Step by step through a nanobody interface with a bacterial macro domain

The target is a bacterial macro domain-containing protein.

Target sequence: MEKSVLQKIEIRQGDITRLEVDAIVNAANSSLLGGGGVDGAIHRAAGPELLDECRTIGGCPTGEARITGGYRLPAAHVIHTVGPVYHRMNAARAENLLAQCYVNSLTLAAAHGVRSVAFPAISCGVYGYPIADACRVAIDSSCRFLKALPAIEKVVFILFSEGDRQVYERHLASLA

Starting nanobody, numbered sequentially rather than by an antibody scheme: EVQLVESGGGLVQAGGSLRLSCVASGITIDDFDYAWYRQPPGNERDWVATILGSTANYADSVKGRFTVSRDNAKNTLYLQMNSLEPEDTATYYCWDQGEAIWGQGTLVTVSS

The two are predicted to dock like this:
Amino acid sequence: MEKSVLQKIEIRQGDITRLEVDAIVNAANSSLLGGGGVDGAIHRAAGPELLDECRTIGGCPTGEARITGGYRLPAAHVIHTVGPVYHRMNAARAENLLAQCYVNSLTLAAAHGVRSVAFPAISCGVYGYPIADACRVAIDSSCRFLKALPAIEKVVFILFSEGDRQVYERHLASLA
Amino acid sequence: EVQLVESGGGLVQAGGSLRLSCVASGITIDDFDYAWYRQPPGNERDWVATILGSTANYADSVKGRFTVSRDNAKNTLYLQMNSLEPEDTATYYCWDQGEAIWGQGTLVTVSS
């Protein structure tokens, strides 16, 4: 993997709702109308206007992404994406759909003049995607796609736990 | 093989009604996440309705006119479309969010 692309990648532990980036990515459900986990945290921090905008968009199929304003968040935008439900399909299909989440989110980011994007661990909560496998998809697909998107200057993977951060950091180091 | 097959489309006069069916094979329709989308001629696919458990949500443009439901015994999802308008003209697709699969679509044409 090119060193110039890898230098754009940052791994953090922390709260995505507090990041000062151009866009944060929400691990959403298909309704886009909020939920638990990171989705609930993003809606609470953004305020009620986020839900109002999401209501005008409607549903979002797995693998696709939609963009909204950030409202009360430090980020200017929220990119909502719906990851695969890991155990409801074969692993190759889940991998392809998870990769689409990252690619489609970065495409929307670039189209809206976003230069820095933060991602949570998509599908790794109740959707059951194993963190090590999801990590490989997240980093590898983002790195491959960033070669085509020079306007994107930084991609942050922000994890809830130190254990998950270490999984991501080890994989990033292996690409050097 | 997992498939979703829509039927019930056709030509209808404005103000009329149609009921679309989406029959699943190779999987059992359950209380998970299913949806209807539509693609007007020359346009992108638009969300119409979602059913998750007993909860249904609708696009503003169809609210009050369309009803999504399921019959697990028949392994079928339905979209009841009432008070049809020419702007409802589209190919209608069902979507299984869990399996991430589309049906083949059924064409609905609403004439004035």
């Amino acid at each position: 993997m090119e060193k110039s692309v890898l230098q754009k990648i940052e791994i953090r532990q922390g709260d995505i709702t507090r990041l000062e980036v151009d866009a944060i990515v929400n691990a959403a459900n298909s309704s886009l109308l909020g939920g638990g986990g990171v989705d609930g945290a993003i809606h609470r921090a953004a305020g009620p206007e986020l839900l109002d905008e999401c209501r005008t968009i409607g549903g979002c199929p797995t693998g696709e992404a939609r963009i909204t304003g950030g409202y009360r968040l430090p980020a200017a935008h929220v990119i909502h994406t719906v990851g695969p439900v890991y155990h409801r399909m074969n692993a190759a299909r889940a991998e392809n759909l998870l990769a689409q989440c990252y690619v489609n989110s970065l495409t929307l980011a670039a189209a809206h003049g976003v230069r820095s994007v933060a991602f949570p661990a998509i599908s790794c909560g109740v959707y059951g995607y194993p963190i090590a496998d999801a990590c490989r998809v997240a980093i590898d697909s983002s790195c491959r796609f960033l070669k085509a998107l020079p306007a994107i200057e930084k991609v942050v993977f922000i994890l809830f736990s130190e254990g998950d951060r270490q999984v991501y950091e080890r994989h990033l180091a292996s690409l050097a | 093989e997992v498939q979703l097959v829509e039927s019930g489309g056709g030509l209808v006069q404005a103000g009329g009604s149609l009921r679309l069916s989406c029959v699943a094979s190779g999987i059992t329709i359950d209380d998970f996440d299913y949806a209807w989308y539509r693609q007007p001629p020359g346009n992108e696919r638009d969300w119409v309705a979602t059913i998750l458990g007993s909860t249904a949500n609708y696009a503003d443009s169809v609210k009050g006119r369309f009803t999504v439901s399921r019959d697990n015994a028949k392994n079928t999802l339905y979209l009841q479309m009432n008070s049809l308008e020419p702007e409802d003209t589209a190919t209608y697709y069902c979507w299984d969010q869990g399996e991430a699969i589309w049906g083949q679509g059924t064409l609905v044409t609403v004439s004035s």

Every structure and effect on binding here is a prediction, presumably a reasonable guess but not a measurement.

The first step makes two substitutions, D33A in CDR1 and T55K in CDR2, and predicted affinity increases sharply. The binder's Asp33 hydrogen-bonds to the target's Ser30, whereas alanine simply rests against it. Elsewhere, the binder's Trp47 gains contact with target Ile57, and its Thr50 meets target Ser31 and bonds to the backbone of Gly58, although its Gln97 loses a hydrogen bond to target Thr62. A smaller, uncharged residue may let these loops sit closer. Position 55 has no steady contact before or after, but the effects cannot be separated. This design becomes the template, the running best on which new substitutions are made and judged.

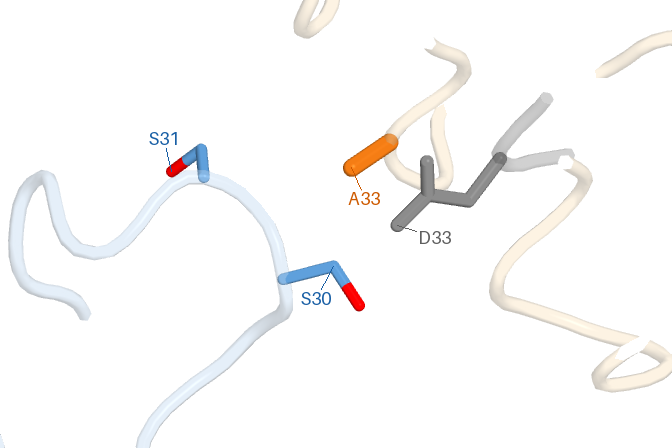
D33A beside target Ser30 and Ser31, with the old side chain in gray, the new one in orange and target residues in blue. In every panel, a dashed line is a polar contact in that particular model; a bond that most other predictions lack is treated as absent in the text.

Next come D30L and F32G, both in CDR1. Predicted affinity is much lower. In the template, the binder's Asp30 forms a salt bridge with target Arg88, and its Phe32 lies against target Val85, Arg88 and Tyr127. The variant cannot be placed reliably on the target. Losing either the charge or the ring could plausibly be responsible.

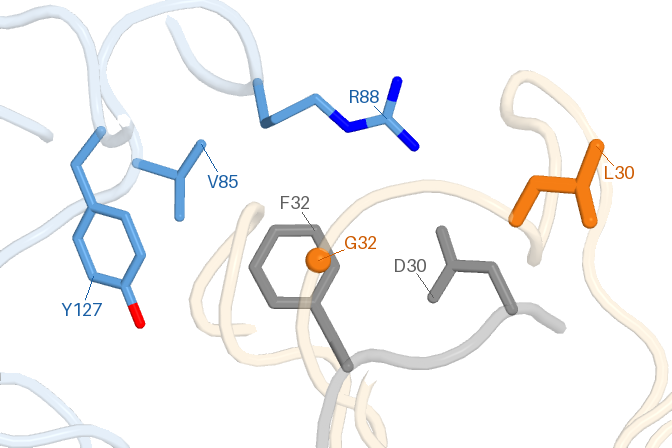
F32G and D30L with target Val85, Arg88 and Tyr127.

With F32Y and the CDR2 substitution L52F, predicted affinity decreases steeply. Tyrosine keeps the same partners as the binder's Phe32, while the new Phe52 retains leucine's contact with target Ser31 and also reaches Asn29. The contacts do not explain the drop, and neither substitution is kept.

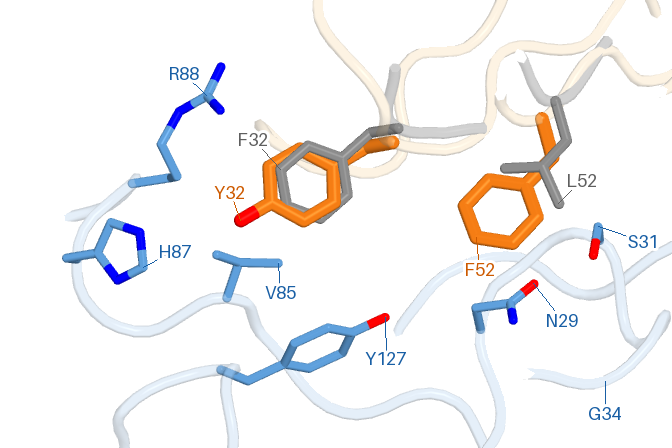
F32Y and L52F among target residues including Asn29, Ser31, Val85, Arg88 and Tyr127.

Q97N shortens a CDR3 side chain by one carbon, and predicted affinity is far lower. The binder's Gln97 nestles among target Asn29, Ser30 and Val82, hydrogen-bonding to the Ser30 backbone and to Tyr127. With asparagine, no dependable binding arrangement emerges. The amide group is the same, so its reach is probably what matters.

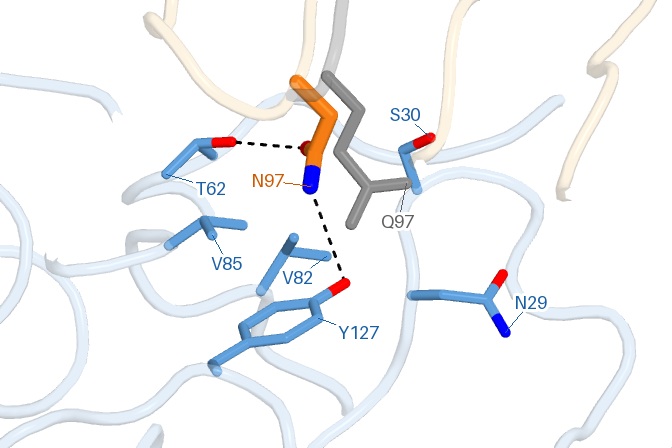
Q97N with target Asn29, Ser30, Val82 and Tyr127.

The following step pairs L52R in CDR2 with G98S in CDR3, for a large decrease in predicted affinity. The binder's Leu52 normally touches target Ser31, and its Gly98 only grazes target Val85, Arg88 and Met89. The variant's position is uncertain. A long, charged arginine may fit poorly, or the loop may need glycine's flexibility.

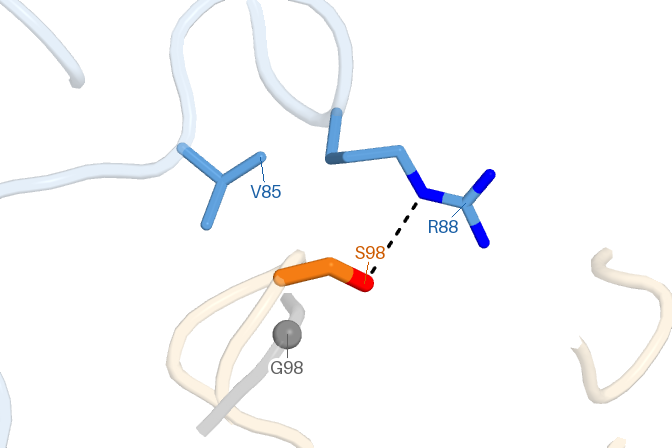
G98S near target Val85 and Arg88.

Q97S and G98P change neighbors in CDR3. Predicted affinity falls a long way. Proline makes contact with target Arg88, but serine merely brushes target Ser30 and Thr62, without either of glutamine's hydrogen bonds. This fits the idea that binder position 97 needs length, though proline's rigid backbone could also contribute.

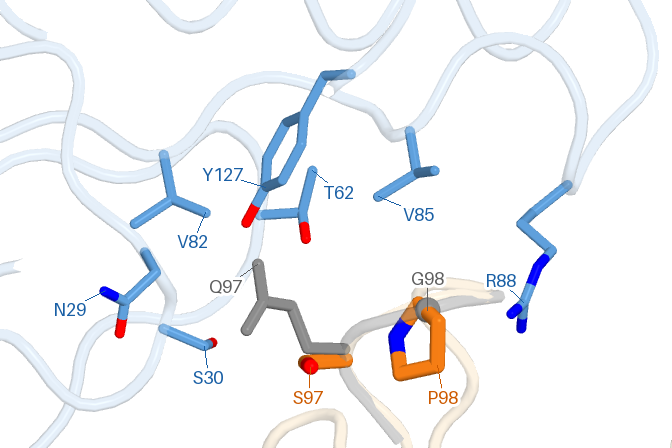
Q97S and G98P with target residues including Ser30, Thr62, Arg88 and Tyr127.

Enlarging two small CDR3 residues through G98Q and A100Y makes predicted affinity much lower. In the template, the binder's Ala100 sits against target Thr62, and its backbone hydrogen-bonds to Arg93 on a target helix. The variant has no convincing placement, perhaps because one or both side chains crowd the loop away from the surface.

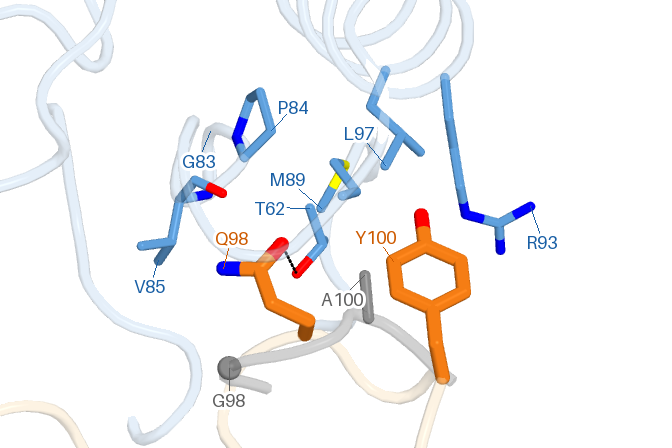
A100Y and G98Q near target Thr62, Val85, Met89, Arg93 and Leu97.

D30N in CDR1 is then combined with T50N in CDR2, and predicted affinity decreases greatly. Asparagine at binder position 30 lacks the charge for a salt bridge with target Arg88. At position 50, it replaces the hydroxyl-bearing threonine that meets target Ser31 and the Gly58 backbone. The modelled complex is too uncertain to show which matters more.

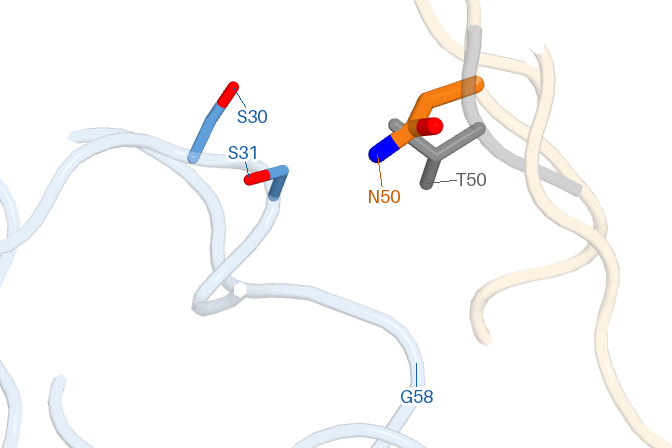
T50N beside target Ser30, Ser31 and Gly58.

The single CDR1 substitution I27K leaves predicted affinity far lower. The binder's Ile27 has no steady target contact, yet the lysine variant finds no reliable placement, so contacts offer no explanation. Isoleucine may support the shape of the loop that carries the binder's Asp30 and Phe32.

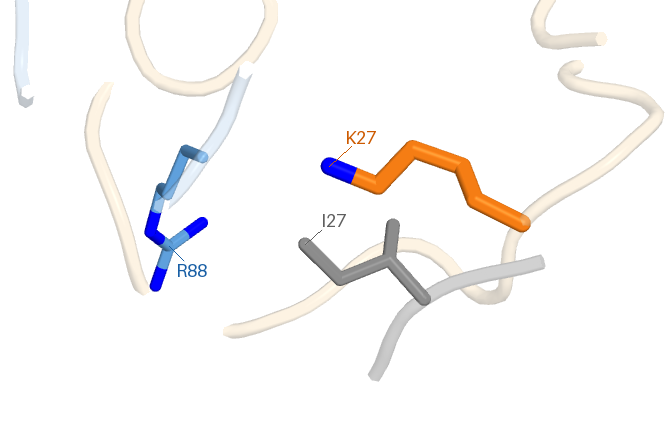
I27K with target Arg88.

For E99Y in CDR3, predicted affinity is higher. The binder's Glu99 lies against target Arg88 and forms a salt bridge with it, while its backbone bonds to target Arg93. Tyrosine gives up the salt bridge but keeps the other interactions, and the binder's Asn57 gains contact with target Arg55. An aromatic ring can be a good partner for arginine's flat, charged end, which may explain the gain. Tyr99 joins the template.

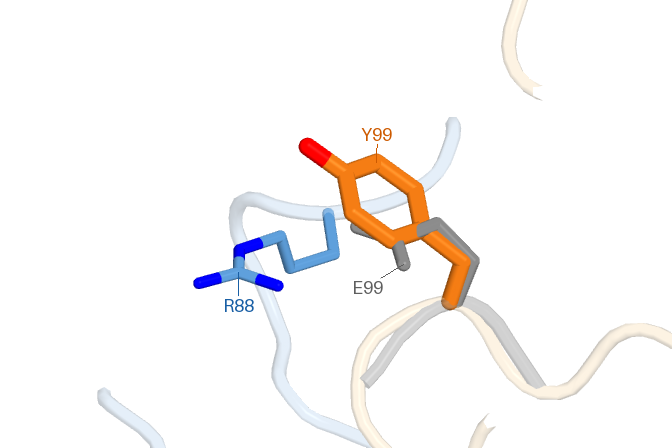
E99Y beside target Arg88.

Trimming CDR2 with L52A decreases predicted affinity. Where the binder's Leu52 rests on target Ser31, alanine hardly reaches it. The leucine probably provides useful surface contact against this target loop, and it stays.

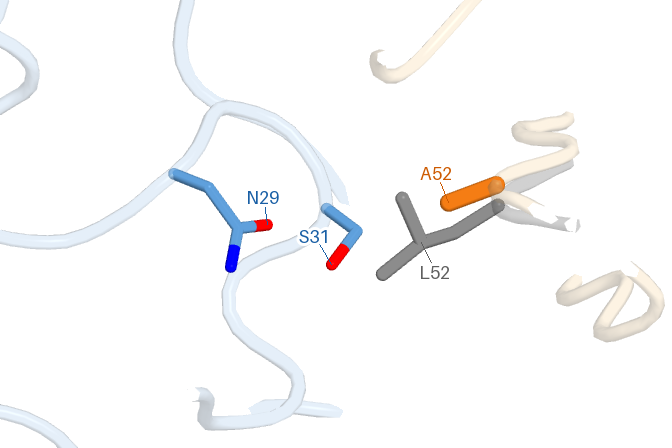
L52A near target Asn29 and Ser31.

Y99R brings a steep decrease in predicted affinity. The binder loses the ring that lies against target Arg88, and the complex can no longer be modelled with confidence. Repulsion is a likely cause, since the new positive charge would sit near both Arg88 and Arg93 of the target.

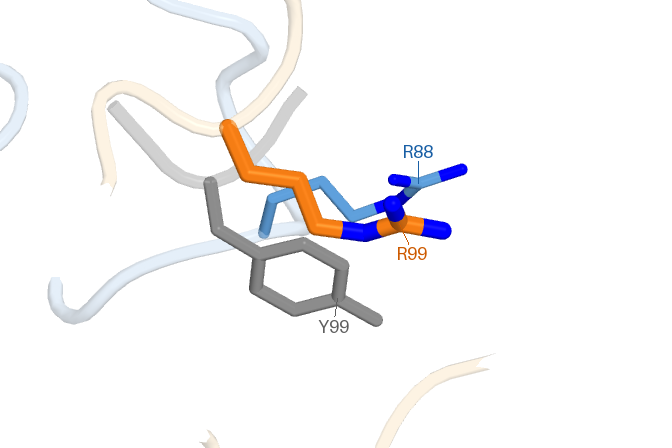
Y99R near target Arg88, with the variant overlaid on the template's pose.

With A100Q, predicted affinity is much lower. The binder's small Ala100 fits against target Thr62 while its backbone bonds to Arg93, but glutamine yields no trustworthy arrangement. Because this substitution comes alone, it suggests that position 100 has little room for a long side chain.

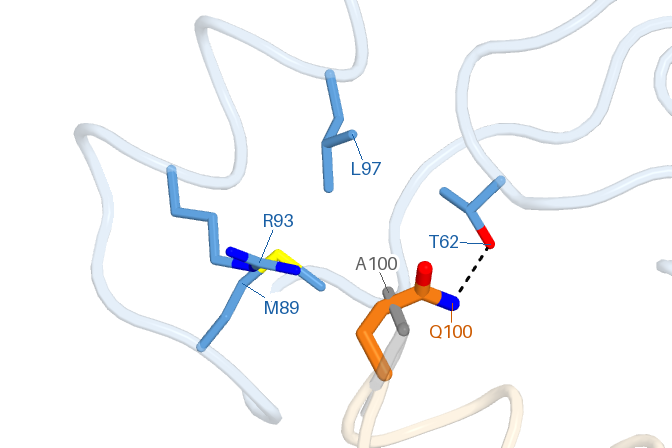
A100Q with target Thr62, Met89, Arg93 and Leu97.

A100V adds less bulk at the same position, and predicted affinity decreases sharply. Valine keeps alanine's interactions and also touches target Met89, Arg93 and Leu97. However, the binder's Thr50 loses its hydrogen bond to the target's Gly58 backbone, and its Trp95 loses one to target Ser30. The branched side chain may nudge the whole nanobody out of position, so that new local contacts cost bonds elsewhere.

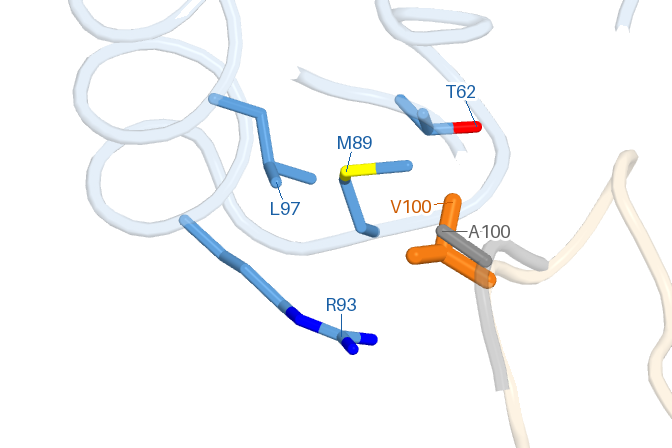
A100V with target Thr62, Met89, Arg93 and Leu97.

The next step combines G98L and Y99D in CDR3. Predicted affinity is far lower, and the binder's placement becomes doubtful. Leucine adds bulk where glycine skims target Val85, Arg88 and Met89, while aspartate removes the ring beside Arg88. This step alone cannot apportion the loss.

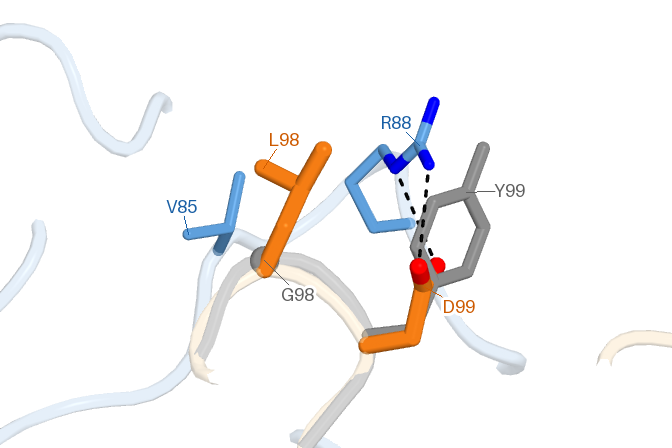
Y99D and G98L near target Val85 and Arg88.

Y99D by itself gives lower predicted affinity, though the drop is smaller. Aspartate forms a salt bridge with target Arg88 and keeps the backbone bond to Arg93, but loses tyrosine's broad contact with Arg88. The binder's Asn57 also parts from target Arg55. Position 99 thus appears to favor the ring over either acid, and the steeper fall in the previous step points to G98L.

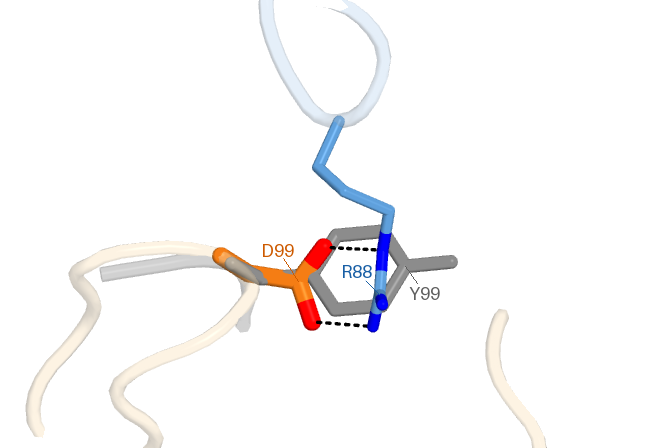
Y99D beside target Arg88.

When G98D accompanies Y99D, predicted affinity decreases heavily. No credible arrangement remains, despite the extra negative charge near target Arg88. Since Y99D alone is milder, replacing the binder's Gly98 again seems to add to the loss. The loop may need glycine's small size or its backbone freedom.

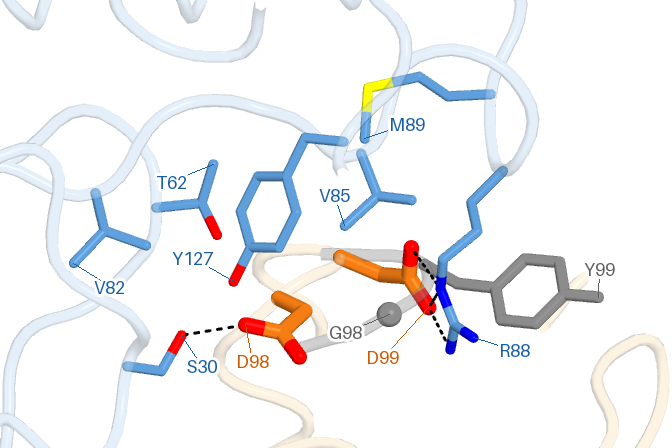
Y99D and G98D with target residues including Val85, Arg88 and Met89.

T50S and S54D both alter CDR2, and predicted affinity increases. Serine at binder position 50 keeps the contact with target Ser31 but drops the hydrogen bond to the Gly58 backbone. The binder's Ala33 now reaches Ser31, while its Leu52 loses that contact. Position 54 has no steady partner as either serine or aspartate. The smaller Ser50 may let the target loop settle differently, but the contacts do not clearly explain the gain or assign it to one substitution. Both are kept.

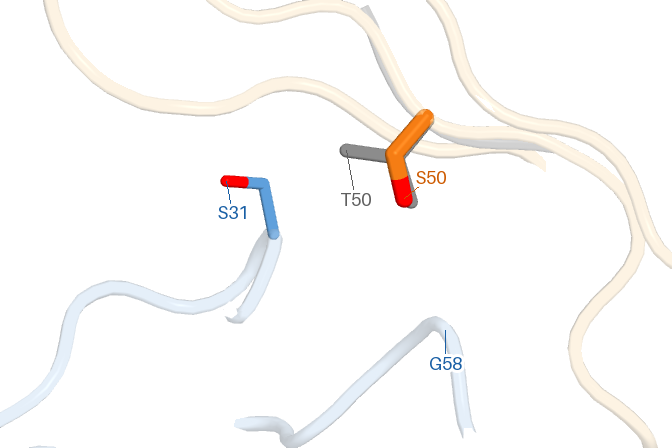
T50S beside target Ser31 and Gly58.

This template is the best design overall, carrying D33A, T50S, S54D, T55K and E99Y. Its interface is modelled with confidence, and its predicted affinity is far higher than the starting nanobody's.

Final sequence: EVQLVESGGGLVQAGGSLRLSCVASGITIDDFAYAWYRQPPGNERDWVASILGDKANYADSVKGRFTVSRDNAKNTLYLQMNSLEPEDTATYYCWDQGYAIWGQGTLVTVSS

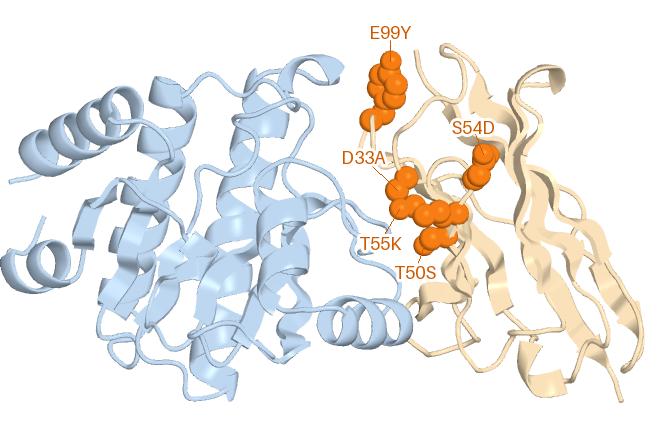
The whole final complex, with the target in pale blue, the binder in pale orange and side chains that differ from the start as orange spheres.

For this target, the predictions favor surrounding its Arg88 with an acid at binder position 30, phenylalanine at 32 and tyrosine at 99. They favor glutamine at binder position 97, long enough to bond to the target's Ser30 backbone and Tyr127. Small residues suit the rest of this region: glycine at binder position 98, alanine at 100 beside target Thr62 and Arg93, and, on evidence from paired substitutions only, alanine at 33 and serine at 50 against the target's Ser30–Ser31 loop.

The binder's Tyr37, Trp47, Trp95 and Trp102 cover the target's Ile57–Thr62 stretch, and its Asn57 meets target Leu33 and Arg55, although none of these was varied. The predictions argue against a positive charge at binder position 99, a shorter side chain at 97, added bulk at 98 or 100, lysine at 27 and, while Thr50 is present, alanine at 52. They also caution against valuing a salt bridge or extra contact for its own sake, since either can come with lower predicted affinity.